# Substitutions in a minibinder against a Coemansia biformis core-binding domain protein

The target is a core-binding (CB) domain-containing protein from Coemansia biformis. Its binding site is largely helical and mixes nonpolar side chains with polar and charged ones.

Target sequence: MLYTDIELQRAKDIVETCDTVSPRTKGCYSSRIATWIHFCNTCCSGDDLITEQRLADYVEWLVSSGTAEHIRQGTTHIQQVIRNQLHGVMCYWRIQNGGRTDVSDPRQGPIFAEKWQQIAGHYSHLY

Starting minibinder, 63 residues: MEEIEFVVSLFSQNLSNKASLISAKQFLEAVEEAIEKSSGKEKEYLLSIKKRLEKIIAESEAQ

Modelled complex:
Amino acid sequence: MLYTDIELQRAKDIVETCDTVSPRTKGCYSSRIATWIHFCNTCCSGDDLITEQRLADYVEWLVSSGTAEHIRQGTTHIQQVIRNQLHGVMCYWRIQNGGRTDVSDPRQGPIFAEKWQQIAGHYSHLY
Amino acid sequence: MEEIEFVVSLFSQNLSNKASLISAKQFLEAVEEAIEKSSGKEKEYLLSIKKRLEKIIAESEAQ
């Protein structure tokens, strides 16, 4: 985990605004949102708005970070890790958008879909 | 090794992307750490990866 205690506390505060999430899910989502915040602080100058482009950049960063961990310590299941991370980030996306119906899910946009197909295609060849 | 090649290919596709540039620099640091702990053919391979990443970073910064 690369995020700081400050990033984690912010993520916990964000998750607490979502009353529909179980305590177990809050713990998982806090970590995943903290990872997103850390990415934004290190790669996006601190702007943590969830957009289609930033989400594409995020999954690319997760691939490279996961591969760096593989170089250091061994293989992980990078694709499933990314899916799990995105579930937490989408919780934050819903909070950012306040339940508005006129904002499309960023995972369905063409920029993200193209990047995700590239990543998913790569990992499907490993099994 | 296939994972390393995939990551390098992702960075080469995003030369004008600022977040990708920062990610590439972070990945280069991990490769440099691995080079210090490696020997033989593994080290030669990682040195070639370092050269490719440095070229990608330089090209991205020239954008």

The binder's first two helices and their connecting loop cover a surface that includes target Cys43, Asp57, Glu60, Val63, Arg72 and Gln118. All structures and binding effects here come from computation rather than experiment. Each step alters the parent sequence, meaning the best design so far, and is judged against it.

## Step 1: p.Leu10Phe and p.Ser23Gly

Binder Leu10, in helix 1, packs against target Glu60, Val63 and Gln118, while Ser23, in helix 2, grazes target Cys43, Trp61 and Ser64. In silico, p.Leu10Phe with p.Ser23Gly should lower affinity sharply. No reliable pose emerges. The ring may crowd the interface, or glycine may loosen the helix, but their effects cannot be separated.

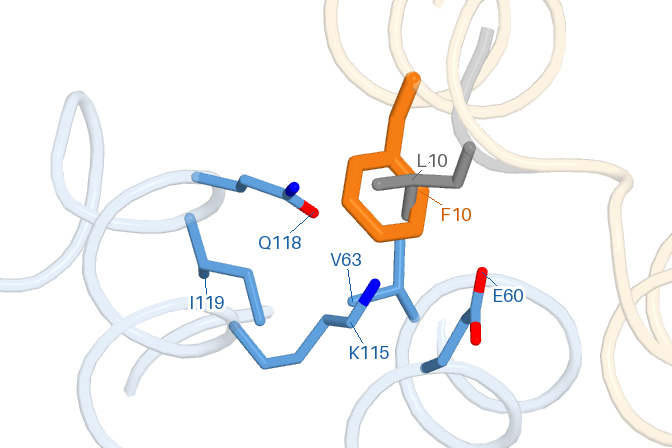
The p.Leu10Phe site near target Glu60, Val63 and Gln118, with the old side chain gray, the new one orange and target residues blue. Only one of the repeated predictions is pictured each time, with dashes for its possible hydrogen bonds; the description keeps to bonds found in a majority of the models.

## Step 2: p.Ile22Lys

Binder Ile22, in helix 2, rests on target Cys43. The predicted effect of p.Ile22Lys is favorable, and the variant becomes the parent sequence. Lysine keeps that contact, and binder Gln26 gains a hydrogen bond to target Thr42, which may contribute to the improvement.

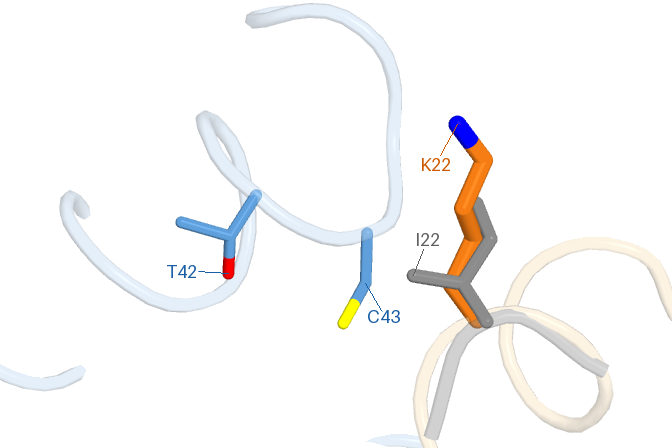
The p.Ile22Lys substitution beside target Thr42 and Cys43.

## Step 3: p.Glu3Tyr

Binder Glu3, in helix 1, lightly brushes target Thr67, His122 and Leu126. The p.Glu3Tyr variant, set against the parent sequence, is predicted to be a much weaker binder. It cannot be docked with confidence, so the cause is uncertain, although added bulk or lost charge could matter.

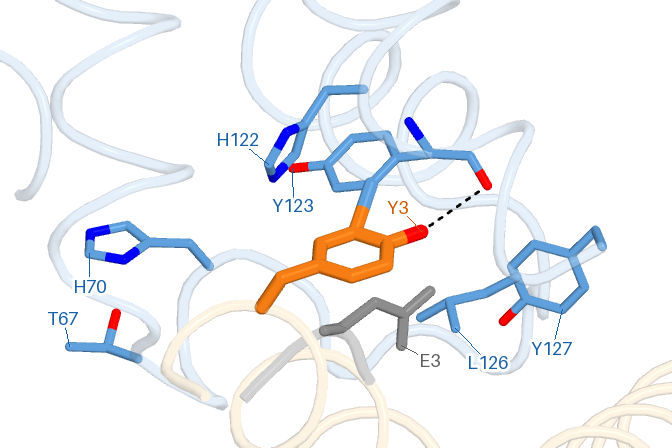
The p.Glu3Tyr site near target Thr67, His122, Tyr123 and Leu126.

## Step 4: p.Ala19Tyr and p.Lys22Thr

In binder helix 2, Ala19 packs against target Asp57, and Lys22 against target Cys43. Once p.Ala19Tyr and p.Lys22Thr are made, the modelled interaction is severely undermined. Tyr19 reaches target Phe39, Cys43, Asp57, Glu60 and Trp61, hydrogen-bonding to the backbone of the last, and Thr22 stays on Cys43. However, binder Phe11 loses target Glu60, and binder Gln26 loses its bond to target Thr42. The ring may displace its neighbors, though neither substitution is tested alone.

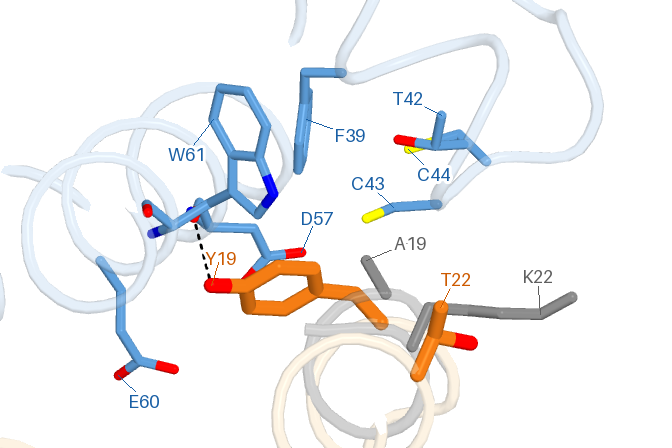
The p.Ala19Tyr and p.Lys22Thr substitutions among target Phe39, Cys43, Asp57, Glu60 and Trp61.

## Step 5: p.Ser23Gln

Binder Ser23 only skims target Phe39, Cys43, Trp61 and Ser64. The computed binding verdict for p.Ser23Gln is that it worsens. Glutamine hydrogen-bonds to the backbone of target Asp57 and Trp61 and packs against Glu60 and Trp61, but binder Phe11 loses Glu60. Accommodating a longer side chain apparently costs more than its bonds return.

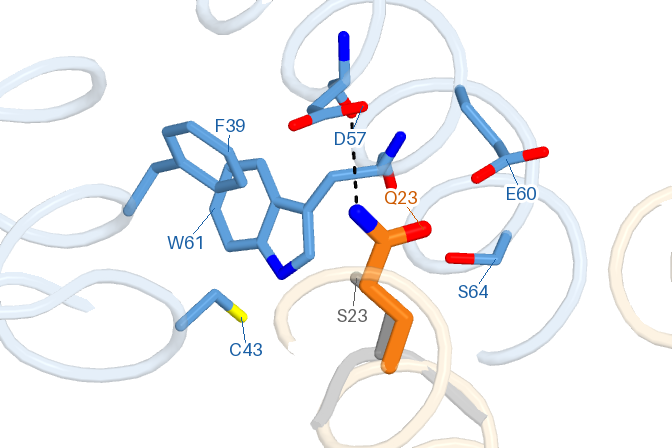
The p.Ser23Gln substitution near target Asp57, Glu60 and Trp61.

## Step 6: p.Glu33Tyr

Binder Glu33, in helix 2, forms a salt bridge with target Arg72. In silico, p.Glu33Tyr should greatly reduce affinity. No dependable complex is obtained. Neutral tyrosine cannot replace the charge pairing, which probably anchors this end of the helix.

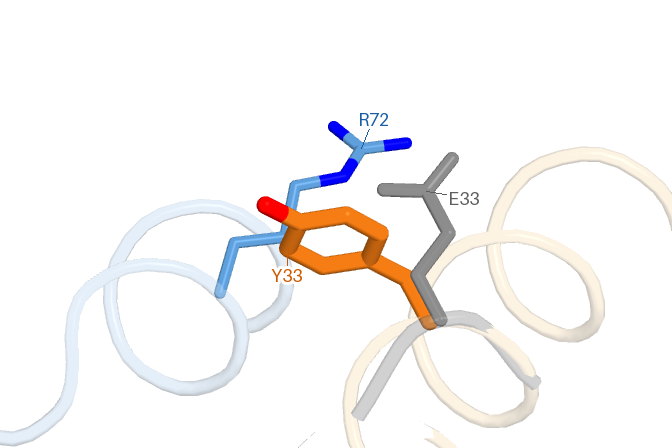
The p.Glu33Tyr variant laid onto the earlier design's pose, beside target Arg72.

## Step 7: p.Leu10Ala

Binder Leu10 lies against target Glu60, Val63 and Gln118. The modelled effect of p.Leu10Ala is strongly unfavorable, and the binder's placement becomes uncertain. Alanine probably leaves empty the space that leucine fills. Together with step 1, this is consistent with a need for a medium-sized hydrophobic residue.

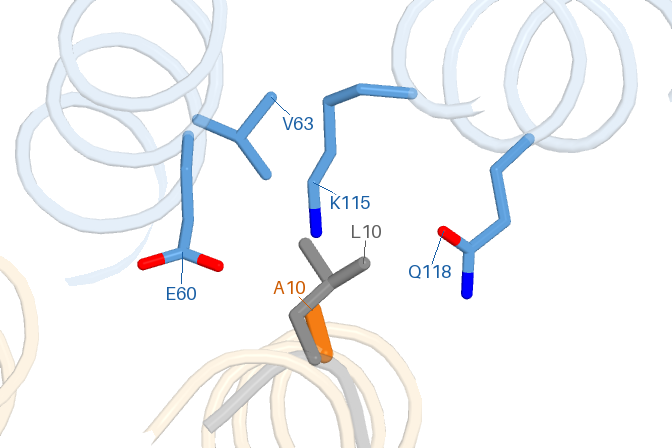
The p.Leu10Ala variant laid onto the earlier design's pose, near target Glu60, Val63 and Gln118.

## Step 8: p.Lys22Asp

Binder Lys22 leans on target Cys43. Compared with the parent sequence, the p.Lys22Asp variant is expected to bind far more weakly. Aspartate still touches Cys43, so the contacts do not explain the loss. Its poor helix propensity, or its negative charge near the target's acidic residues, may be responsible.

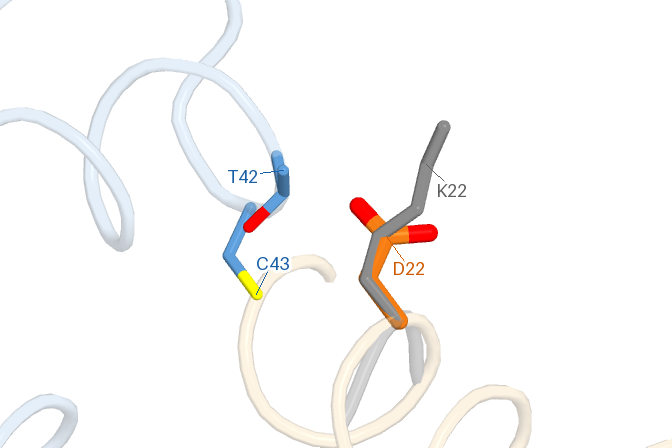
The p.Lys22Asp substitution beside target Thr42 and Cys43.

## Step 9: p.Ala19Leu

Binder Ala19 sits against target Asp57. Once p.Ala19Leu is made, the predicted interaction is badly undermined, with no trustworthy pose. As with tyrosine in step 4, a larger side chain may simply lack room.

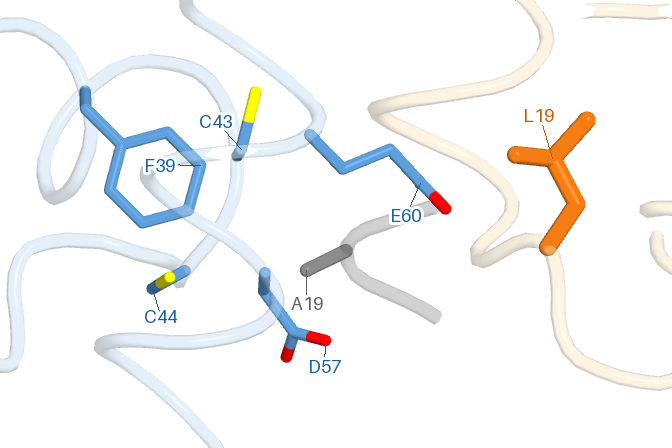
The p.Ala19Leu variant laid onto the earlier design's pose, near target Phe39, Cys43 and Asp57.

## Step 10: p.Lys22Leu

Binder Lys22 has target Cys43 as its packing partner. With p.Lys22Leu, the computed verdict is worsened binding. Leucine preserves the contact, leaving no clear structural explanation. In this background, lysine outperforms both leucine and isoleucine, perhaps because of its charge.

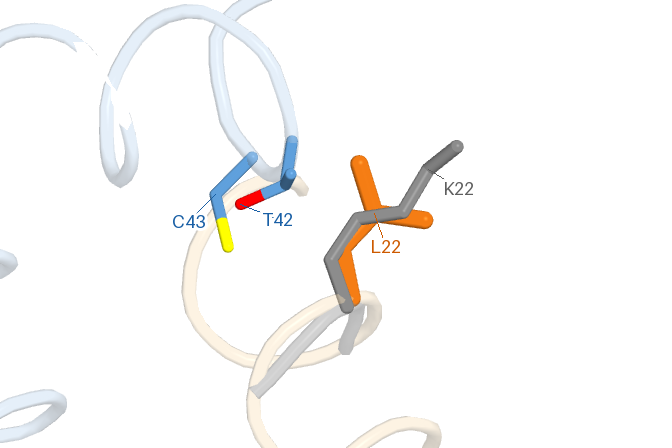
The p.Lys22Leu substitution beside target Thr42 and Cys43.

## Step 11: p.Asn17Ser

Binder Asn17, in the loop, hydrogen-bonds to target Asp57. In silico, p.Asn17Ser should raise affinity, and it joins Lys22 in the parent sequence. Serine retains the bond, and binder Asn14 adds another to Asp57. Binder Ala19 now packs against target Phe39, and binder Glu3 against target Tyr123. The shorter donor may let the binder settle closer.

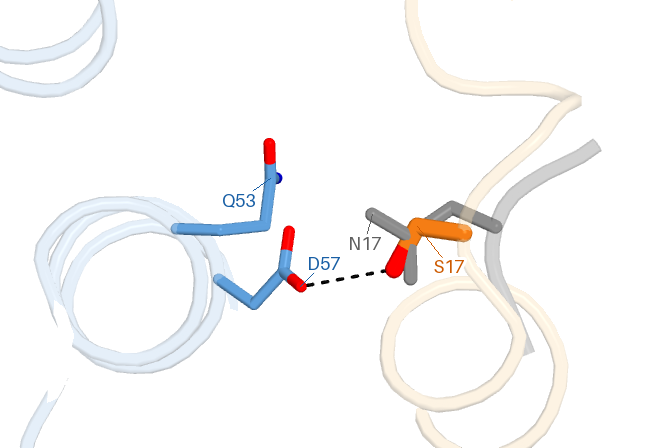
The p.Asn17Ser substitution near target Gln53 and Asp57.

## Step 12: p.Glu54Leu

Binder Glu54, in helix 3, has no persistent contact with the target. For p.Glu54Leu, the prediction is essentially no effect, so it is not retained. Leucine likewise finds no partner, presumably because the position lies outside the interface.

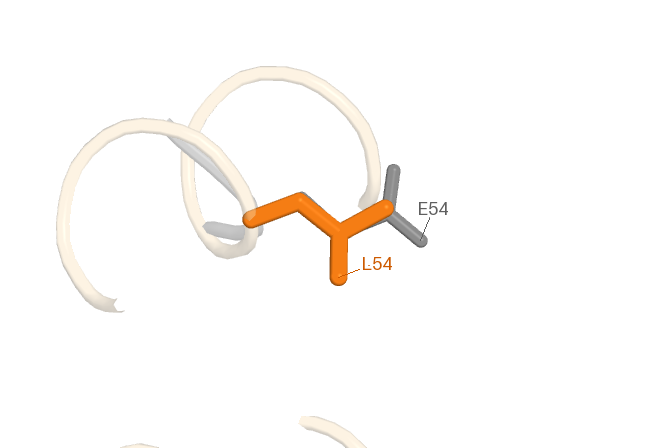
The p.Glu54Leu substitution, with no target residue close enough to draw.

## Step 13: p.Ser23Leu

Binder Ser23 makes glancing contact with target Phe39, Cys43, Trp61 and Ser64. Set against the parent sequence, the p.Ser23Leu variant is a much weaker binder in the model. Leucine packs against target Cys43, Glu60 and Trp61, but binder Asn14 loses its bond to target Asp57, and binder Ala19 loses target Phe39 and Cys43. Like glutamine, leucine seems to wedge nearby contacts apart.

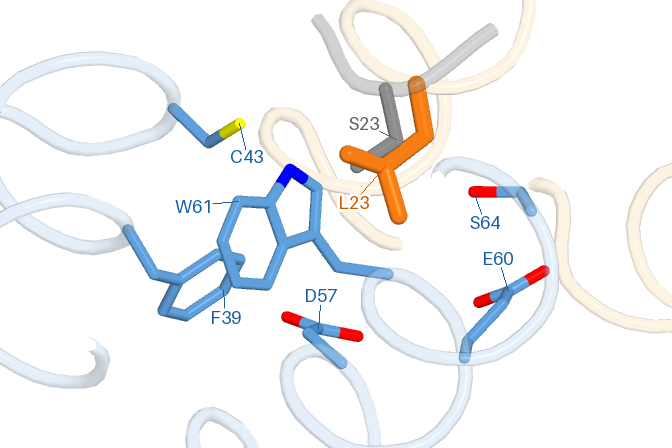
The p.Ser23Leu substitution among target Phe39, Cys43, Glu60 and Trp61.

## Step 14: p.Ser20Asn

Binder Ser20, in helix 2, hydrogen-bonds to target Glu60. Once p.Ser20Asn is made, the computed interaction is greatly weakened. Asparagine scarcely reaches Glu60, binder Phe11 and Asn14 lose their contacts with it, and binder Ala19 leaves target Cys43. The arrangement around this carboxylate appears to depend on serine's compact hydroxyl.

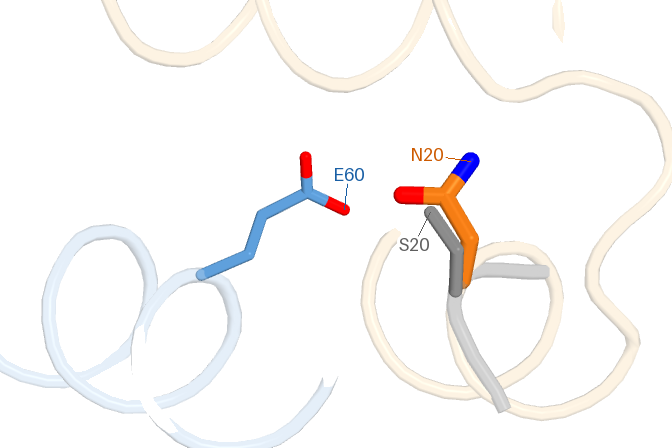
The p.Ser20Asn substitution beside target Glu60.

## Step 15: p.Lys22Ile and p.Leu46Tyr

Binder Lys22 packs against target Cys43, whereas Leu46, in helix 3, has no lasting target contact. The predicted verdict for p.Lys22Ile with p.Leu46Tyr is improved binding, and both enter the parent sequence. Ile22 keeps Cys43, and Tyr46 just grazes target Ile71. These contacts explain little. Isoleucine ranked below lysine in step 2, which hints at a contribution from Tyr46, but the background now includes Ser17 and neither substitution is isolated here.

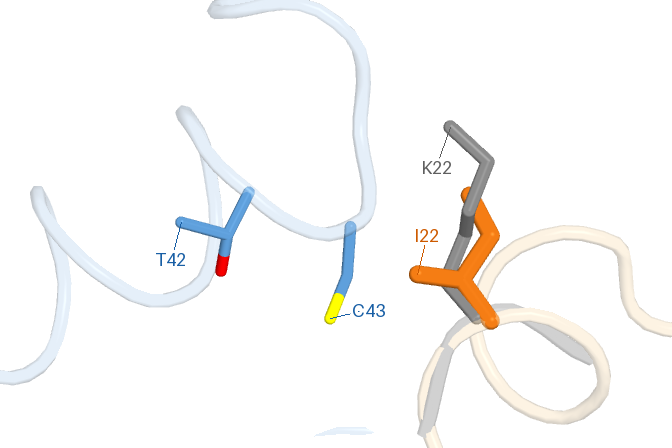
The p.Lys22Ile substitution beside target Thr42 and Cys43.

## Step 16: p.Ser23Leu with Ile22 and Tyr46 present

Binder Ser23 still lies at the fringe of target Phe39, Cys43, Trp61 and Ser64. In silico, p.Ser23Leu should lower affinity substantially. Leucine again packs against target Cys43, Glu60 and Trp61, and binder Tyr46 settles onto target Ile71. Yet binder Leu10, Asn14 and Ala19 lose their contacts with target Val63, Asp57 and Cys43, respectively. A similar loss in two backgrounds supports crowding as the cause.

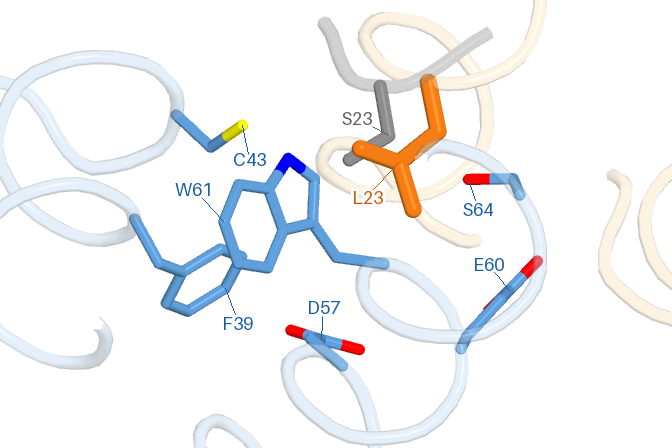
The p.Ser23Leu substitution near target Cys43, Asp57, Glu60 and Trp61.

## Step 17: p.Tyr45Phe

Binder Tyr45, in helix 3, does not consistently touch the target. The modelled effect of p.Tyr45Phe is negligible, and the parent sequence stands. Phenylalanine makes no stable contact either, suggesting that the hydroxyl plays little part in recognition.

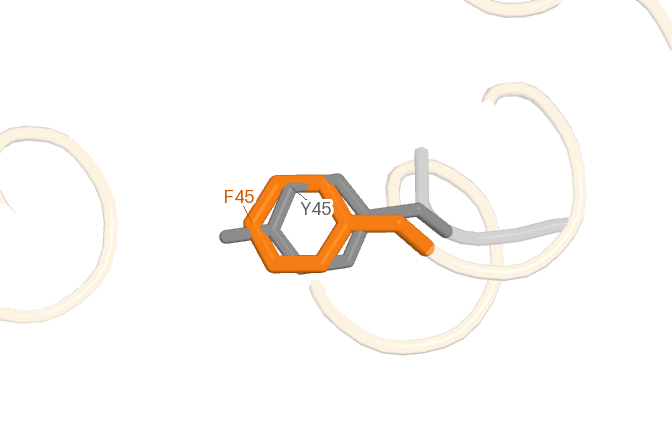
The p.Tyr45Phe substitution, with no target residue near enough to show.

## The resulting design

The best design comes from step 15 and differs from the start by p.Asn17Ser and p.Leu46Tyr, position 22 having returned to isoleucine. It is predicted to bind far better than the starting design, and its interface is modelled with confidence.

Final sequence: MEEIEFVVSLFSQNLSSKASLISAKQFLEAVEEAIEKSSGKEKEYYLSIKKRLEKIIAESEAQ

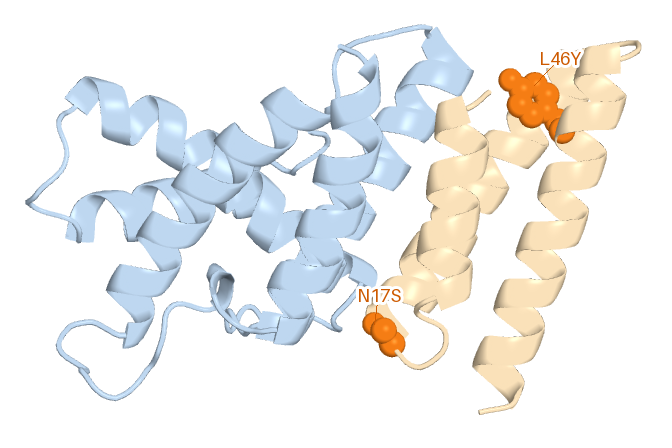
The whole final complex, with the target pale blue, the binder pale orange and side chains that differ from the start as orange spheres.

## What the target asks of a binder

The predictions favor a hydrophobic face on binder helix 1, with Leu10 against target Glu60, Val63 and Gln118. Binder Ile4, Phe6, Val7, Phe11 and Phe27 extend the packing across target Ser64, Thr67, Ile71 and Ile119, although they are not varied here.

They also favor compact hydrogen-bond donors facing target Asp57 and Glu60, supplied by binder Asn14, Ser17 and Ser20. Glutamates suit both ends of the interface: binder Glu33 pairs with target Arg72, and binder Glu3 hydrogen-bonds to target His122 and Tyr123 in the final model. Binder position 22, over target Cys43, accepts lysine or, in the best design alongside Tyr46, isoleucine.

The models argue against enlarging binder Ala19, Ser20 or Ser23, shrinking Leu10, placing aspartate at position 22, and putting tyrosine at 3 or 33. Near target Asp57, Glu60 and Trp61, they favor small side chains that preserve neighboring contacts over large ones that add their own.